Interviewer: What chemical problem does this site pose?

Designer: The target, a cytochrome c domain-containing protein from Flavobacteriales, mixes greasy side chains with charged ones across helices, strands and loops. A binder must cover the former without burying the latter unpaired. Every effect on binding here is computed from a predicted structure of the interface, and none is measured.

Interviewer: The target sequence is: MRNKYKYTIIIVLFICSFKSFAQDYRKDSLQIKAYTEIKFTAGKPVDIKLKKVFCDYCSKKQLKLLGEDAVRRTENEKHDPKNKLEDGVKKLAVYIRIAKTDFASINEDK

The starting minibinder, 88 residues long, is: SKKFIIKIGGTTITIFLVEDDGEYYIFIYIYPKESELLKYFKILYLLYLAAKKKGIDADFNMEDENNATLIIKKGDITINISVHNKDQ

This is the structural model for those sequences.
């Protein structure tokens, strides 16, 4: 009993830790949706454009930085085989999750 | 580019290696069943925290209850790890 009880408690604490993590992560952050596009020519990504950042409550500075972040994330994914076209334009939905403290700090004048 | 597929239990891991003009990309797709999903989400988040502590450019996002992504970039290497619920 003592060994089974010890392992049961450890397993429960481990599982509870994962659920608490997910709740805290979502509660302390915001999710911002953006659209970007990748232009492909001859199977290669040749251009990336920001199309829109969906945030009714963002300042202009926050929109600019989130848009730049969306393009940067798309640059990091441009060679993802799941996005590849031989020729054409691929529209991507980009979901940026940012800690509320980091989001607020963007508005600090520096 | 090169592709590797690893199947461990009910989890499938697909890895793509891509090189373009001196830049290297590693795309890792992990498809666990729902019962293991939060374990992989936690692993990605812990990797994210470790990268941030070391000053390495990293981004982590739980897009929804079934999907999470970690991107790490250092120098010419970009690692993109995606976890998707196999049952969705």
């Amino acid at each position: 009993m003592r060994n089974k009880y010890k392992y049961t408690i450890i397993i429960v604490l481990f599982i509870c830790s994962f659920k608490s993590f997910a709740q805290d992560y979502r509660k302390d952050s915001l999710q911002i949706k953006a659209y970007t596009e990748i232009k492909f020519t001859a199977g290669k990504p040749v251009d990336i454009k920001l199309k829109k950042v969906f945030c009714d409550y963002c300042s202009k500075k926050q929109l600019k930085l989130l848009g730049e972040d969306a393009v940067r994330r798309t640059e990091n994914e441009k060679h993802d085989p799941k996005n590849k076209l031989e020729d054409g334009v691929k529209k991507l939905a980009v979901y940026i999750r940012i800690a509320k403290t980091d989001f607020a700090s963007i508005n600090e004048d520096k | 580019s090169k592709k590797f597929i690893i199947k461990i239990g009910g989890t499938t891991i697909t890895i793509f290696l891509v090189e373009d003009d001196g830049e290297y990309y590693i795309f890792i797709y992990i498809y666990p069943k729902e019962s293991e999903l939060l374990k992989y989400f936690k692993i990605l988040y812990l990797l994210y925290l470790a990268a941030k502590k070391k000053g390495i450019d990293a981004d982590f996002n739980m897009e929804d209850e079934n999907n999470a992504t970690l991107i790490i970039k250092k120098g010419d290497i970009t690692i993109n790890i995606s976890v998707h619920n196999k049952d969705q």

What does K39L, in the binder's helix, do?

Designer: The start has no reliable placement on the target, so Lys39's partners are unknown. The candidate comes out level in the prediction. Trading charge for grease leaves the placement unsettled, and the start remains the incumbent.

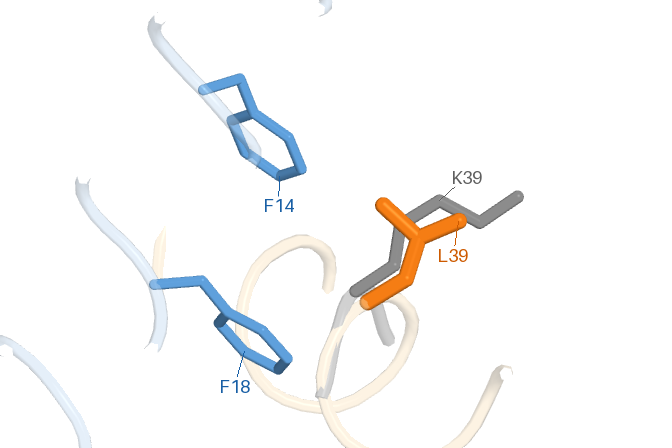
K39L near target Phe14 and Phe18, with the old side chain gray, the new one orange and target residues blue. Here and below, any dashes link polar atoms that lie close in one sampled model; a bond that most other predictions lack is treated as absent in the text.

Interviewer: And F27D in strand 3, with D57H in a loop?

Designer: Neither original residue has known partners. The pair comes out behind, still without a dependable pose. Aspartate may suit a strand poorly, but the mutations aren't separated.

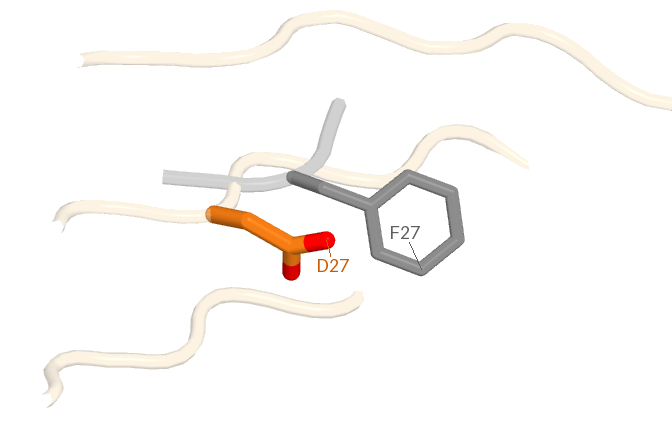
F27D, with the old binder laid onto the new pose and no target residue close enough to draw.

Interviewer: What about M62L, in strand 4?

Designer: Met62's contacts are uncertain at this stage. Leucine falls behind. Its branched shape may fit less well than flexible methionine, though no trustworthy contacts support that.

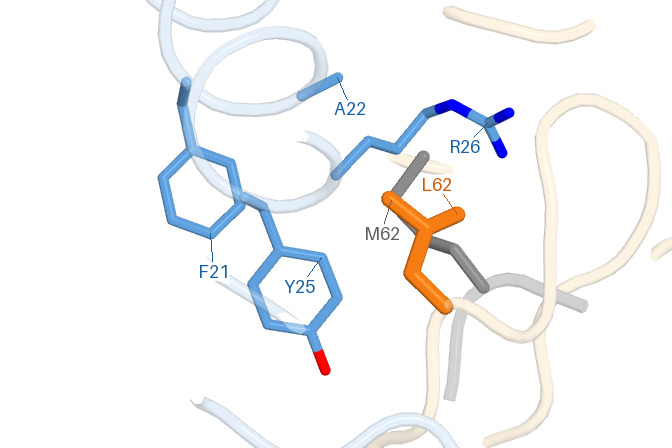
M62L beside target Phe21, Ala22, Tyr25 and Arg26.

Interviewer: How does Y31H fare, in strand 3?

Designer: Tyr31 has no assignable partner, and the prediction hardly moves. The smaller ring leaves the docking unresolved.

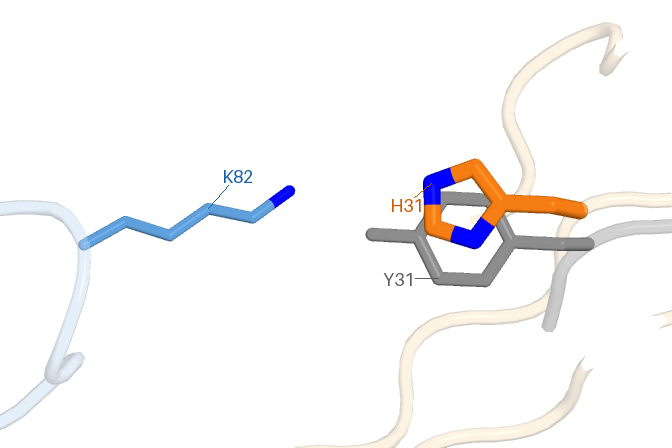
Y31H near target Lys82.

Interviewer: Suppose D20L in strand 2 accompanies K42R in the helix.

Designer: Neither old side chain can be placed against the target. This candidate trails the start. It removes an acid and enlarges a base, but no firm contacts explain the result.

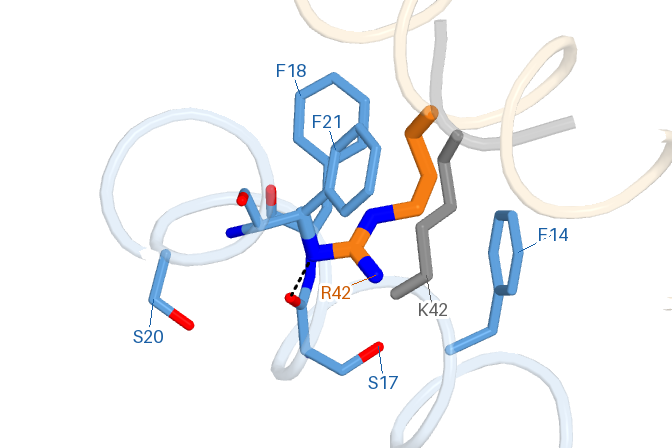
K42R with target Phe14, Ser17, Phe18, Ser20 and Phe21.

Interviewer: And D57Y with M62V?

Designer: The loop aspartate and strand methionine still lack known partners. The candidate comes out behind, its pose uncertain. That echoes M62L, although the tyrosine could also contribute.

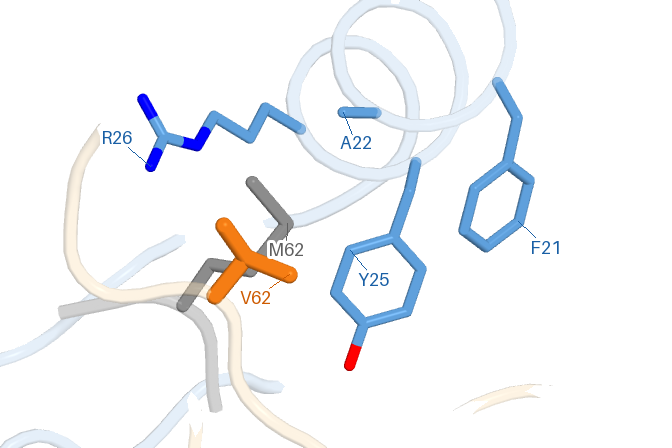
M62V beside target Phe21, Ala22, Tyr25 and Arg26.

Interviewer: What does V18H do in strand 2?

Designer: What Val18 touches is unclear, and the outcome is roughly a tie. A polar ring doesn't settle the placement, so the start stays.

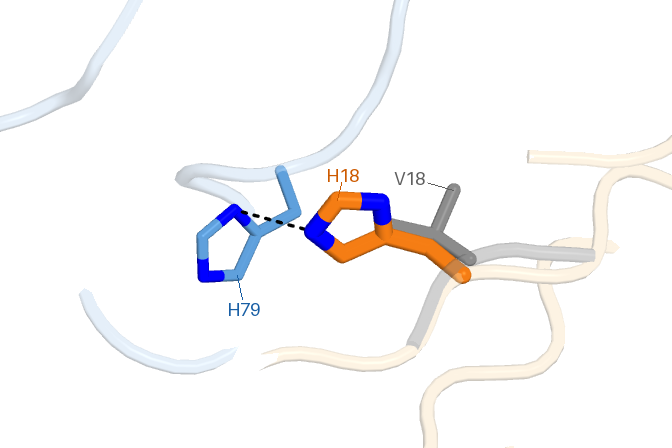
V18H near target His79.

Interviewer: What about L38D in the helix, with I71V in strand 5?

Designer: Neither old residue has a defined contact. The pair comes out ahead in the prediction and becomes the incumbent. Now there is a credible pose: binder Asp38 rests against target Phe21 and hydrogen-bonds to its backbone, while binder Val71 meets target Asn76. A carboxylate can accept backbone hydrogen bonds as leucine's side chain cannot, which may anchor the helix, but either mutation could matter.

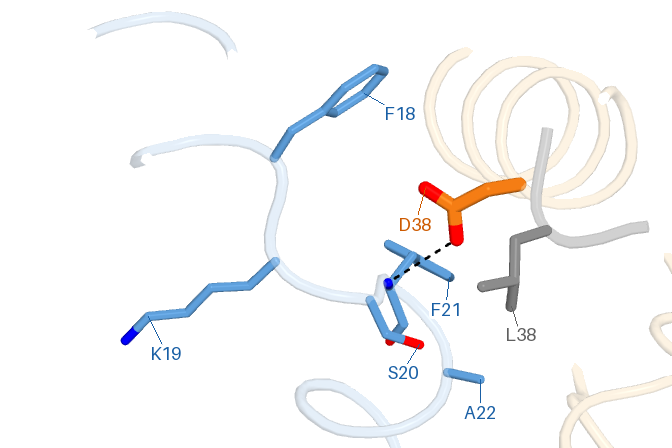
L38D with target Phe18, Lys19, Ser20, Phe21 and Ala22.

Interviewer: And Y29K, in strand 3?

Designer: Binder Tyr29 hydrogen-bonds to target Asp80 and lies against it and Lys82. Lysine comes out far ahead and is kept. It forms a salt bridge with Asp80, suggesting that a full positive charge suits this acid better than a hydroxyl does. Elsewhere, binder Asp20 pairs with target Lys44, and binder Asp38 reaches target Ser20 and the Ala22 backbone. A like-charge encounter between binder Asp59 and target Asp69 also disappears.

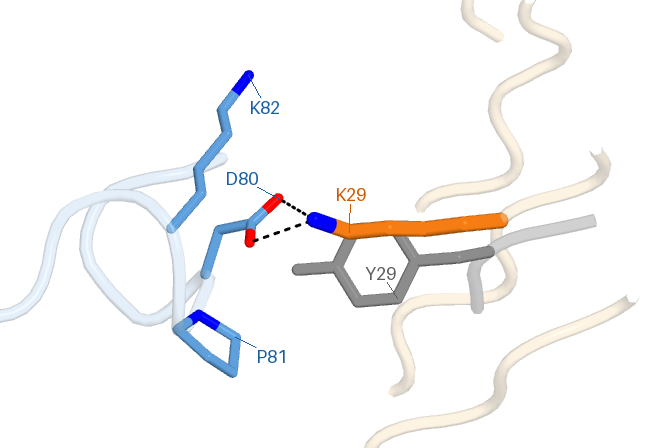
Y29K beside target Asp80, Pro81 and Lys82.

Interviewer: What happens with F41V, in the helix?

Designer: Binder Phe41 covers target Phe21 and Ala22. The prediction puts valine behind. It reaches only Phe21, while binder Asp38 loses its bond to target Ala22 and binder Lys39 leaves target Ile15. The large ring probably helps seat this stretch of helix.

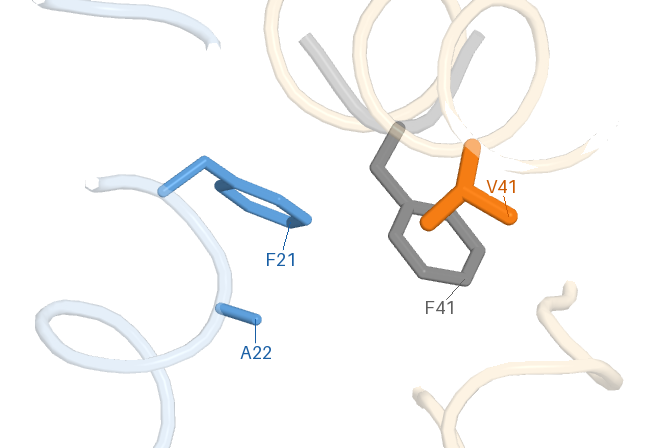
F41V beside target Phe21 and Ala22.

Interviewer: How about D20V, with P32G in strand 3?

Designer: Binder Asp20 has its salt bridge to target Lys44, and touches and hydrogen-bonds to target His79. Binder Pro32 has no lasting contact. This candidate moves ahead, and both mutations carry forward. Val20 keeps only the packing against His79, which binder Val18 now leaves, and Gly32 finds no steady partner. A nonpolar strand residue may help, or removing proline may relax the strand. The contacts alone don't explain the gain.

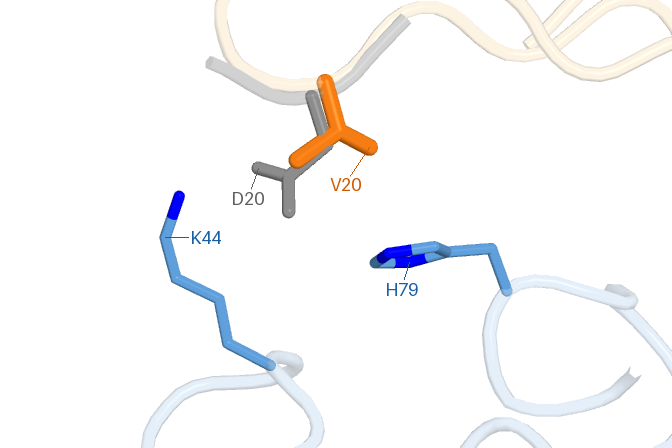
D20V with target Lys44 and His79.

Interviewer: And V20T together with K29Y?

Designer: Binder Val20 leans on target His79, and binder Lys29 pairs with target Asp80. The candidate lands far behind. Threonine still touches His79, while tyrosine hydrogen-bonds to Asp80 and meets target Lys82. Losing the salt bridge is the likely cause, given what Y29K does alone, though threonine may add to it.

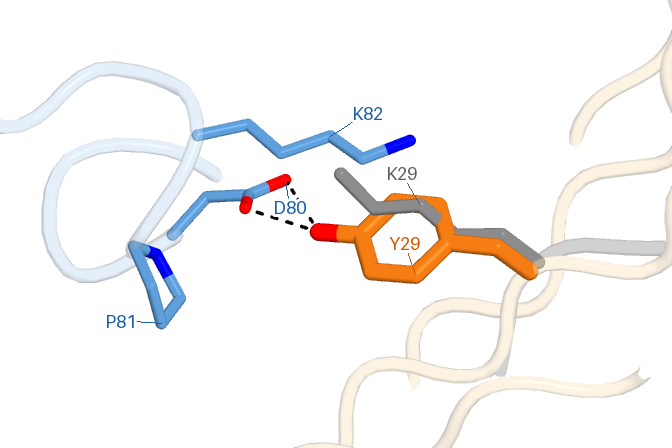
K29Y beside target Asp80, Pro81 and Lys82.

Interviewer: What of D38F with M62E?

Designer: Binder Asp38 touches target Ser20 and Phe21 and bonds to the backbone of Phe21 and Ala22. Binder Met62 nestles among target Phe21, Ala22 and Tyr25, with a backbone hydrogen bond to target Arg97. The pair comes out behind. The pose shifts, putting both new residues against target Tyr25 and Arg26, and binder Phe41 loses its packing. Glu62 gains a hydrogen bond to Tyr25 and a salt bridge with Arg26, apparently too little to repay the losses around Phe21.

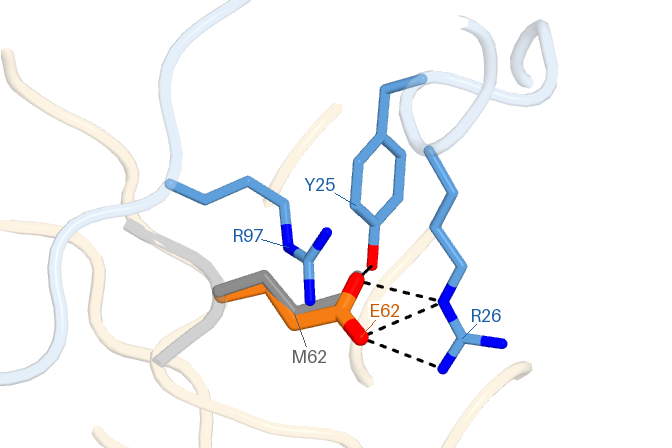
M62E with target Tyr25, Arg26 and Arg97, the old binder laid onto the new pose.

Interviewer: And D38T, with E63R in strand 4?

Designer: Asp38 holds the target backbone as before, while binder Glu63 touches target Tyr95 and makes a backbone hydrogen bond to target Gln31. The prediction places this far behind. Thr38 has no stable contact, Arg63 keeps only Tyr95, and binder Phe41 disengages. Neutral threonine may be a poor substitute for the carboxylate, and arginine may be unwelcome near the target's arginines. Neither is isolated.

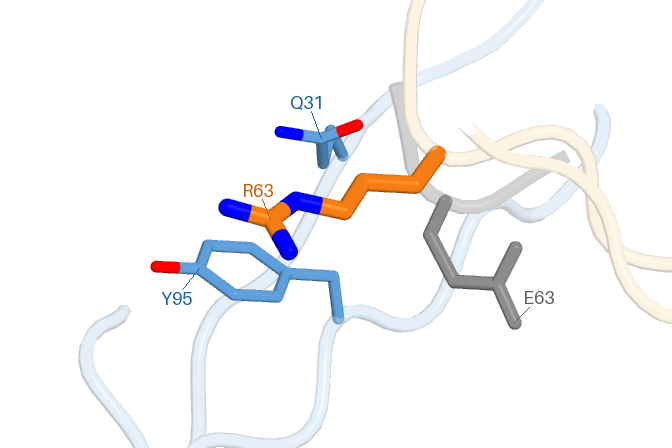
E63R near target Gln31 and Tyr95.

Interviewer: What about F16Y in strand 2, with D38E?

Designer: Binder Phe16 sits on target Pro81, and Asp38 spans target Ser20 to Ala22. The candidate draws level, so the incumbent stays. Tyr16 retains Pro81 and Glu38 retains the backbone bonds, although binder Lys42 loses target Phe14 and Ile15. Keeping a ring and a carboxylate seems sufficient here.

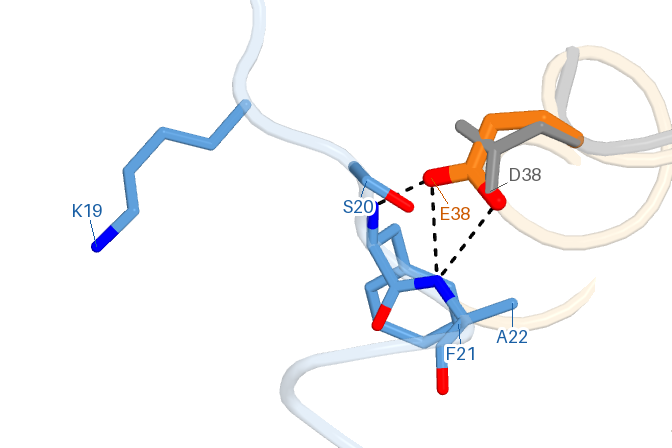
D38E with target Lys19, Ser20, Phe21 and Ala22.

Interviewer: And F16Y with M62Q?

Designer: Phe16 again starts on target Pro81, and Met62 among target Phe21, Ala22 and Tyr25. This pair drops far behind. Tyr16 holds its contact, but Gln62 only grazes target Arg26 and Arg97, and binder Asp38 loses target Ser20 and Phe21. Since F16Y appears tolerated in the previous pairing, suspicion falls on glutamine, which is close to methionine in size but probably too polar for that patch.

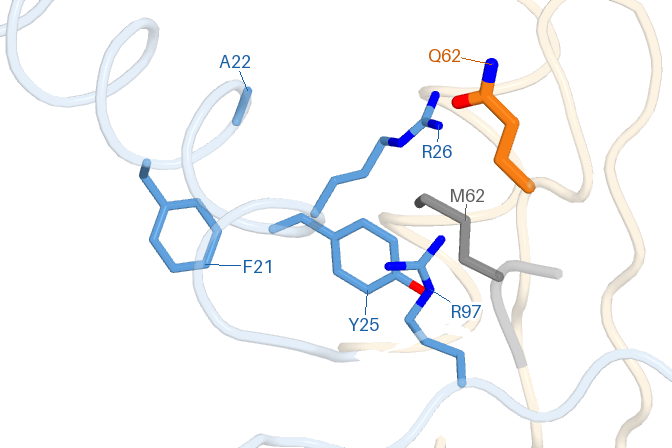
M62Q with target Phe21, Ala22, Tyr25, Arg26 and Arg97.

Interviewer: How do F60V and D64N fare, both in strand 4?

Designer: Binder Phe60 presses against target Phe21 and Tyr25, while binder Asp64 merely brushes target Gln31 and Arg97. The candidate comes out behind. In a shifted pose, Val60 has no steady partner, Asn64 makes a backbone hydrogen bond to target Arg26, and binder Asp38 leaves Phe21. Lost aromatic packing is a plausible cause, but either mutation could be responsible.

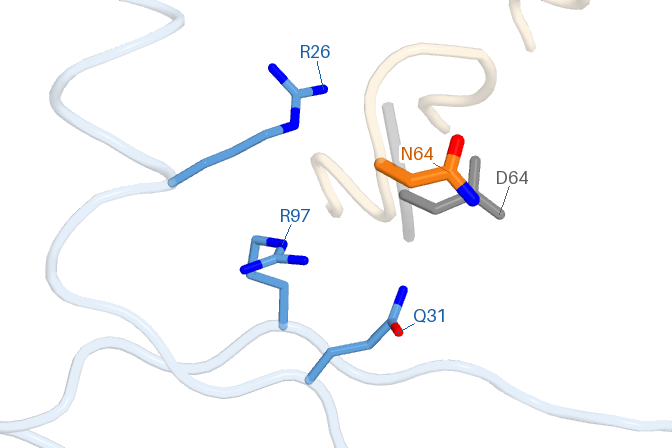
D64N near target Arg26, Gln31 and Arg97.

Interviewer: And D64N alone?

Designer: Asp64 has only that faint contact with target Gln31 and Arg97. Asparagine falls behind here too, just skimming Gln31. The contacts explain little, though the acid may offer longer-range attraction to Arg97. So the previous setback can't be assigned wholly to F60V.

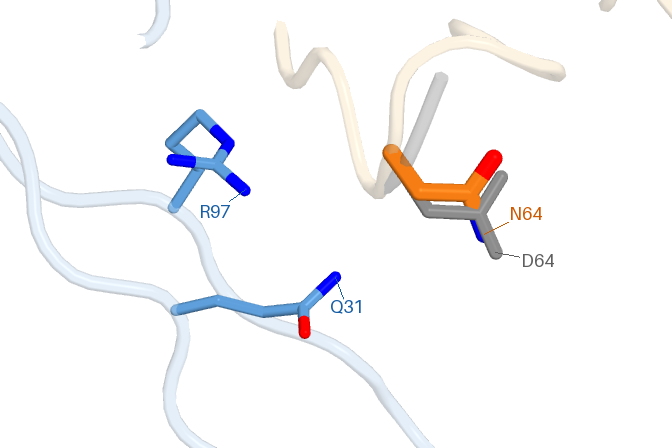
D64N near target Gln31 and Arg97.

Interviewer: Which design leads overall?

Designer: The one carrying D20V, Y29K, P32G, L38D and I71V. It comes out far ahead of the start, with a confidently predicted interface. Its sequence is: SKKFIIKIGGTTITIFLVEVDGEYYIFIKIYGKESELDKYFKILYLLYLAAKKKGIDADFNMEDENNATLVIKKGDITINISVHNKDQ

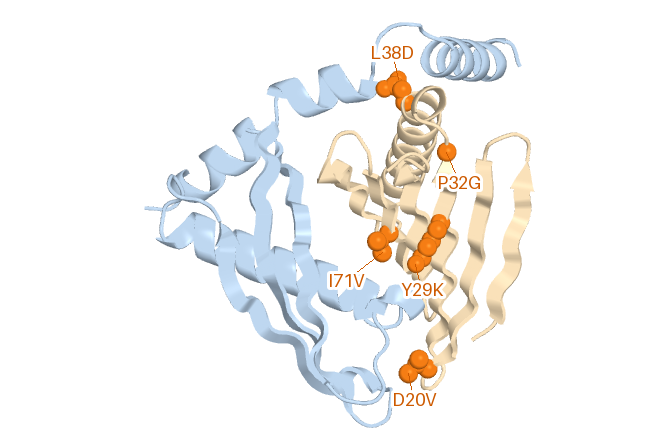
The final complex, target pale blue and binder pale orange, with side chains that differ from the start as orange spheres.

Interviewer: What does this target want from a binder?

Designer: The predictions favor lysine at binder position 29, opposite target Asp80, and a carboxylate at 38, facing the backbone of target Phe21 and Ala22. They favor generous nonpolar cover over target Phe21, Ala22 and Tyr25, supplied by binder Phe41 and Met62 alongside Tyr45 and Phe60. Binder position 16 appears to take phenylalanine or tyrosine against target Pro81, and valine serves at 20 beside target His79. Along strand 4, the leading design keeps its acids: Asp59, paired with target Arg72 and Arg73, plus Glu63 and Asp64.

The predictions discourage shrinking binder Phe41, restoring Tyr29 or neutralizing Asp64. They also lean against replacing Met62 or removing the acid at 38, though that evidence comes mostly from paired mutations. A new salt bridge is no expected gain if it costs the packing around target Phe21.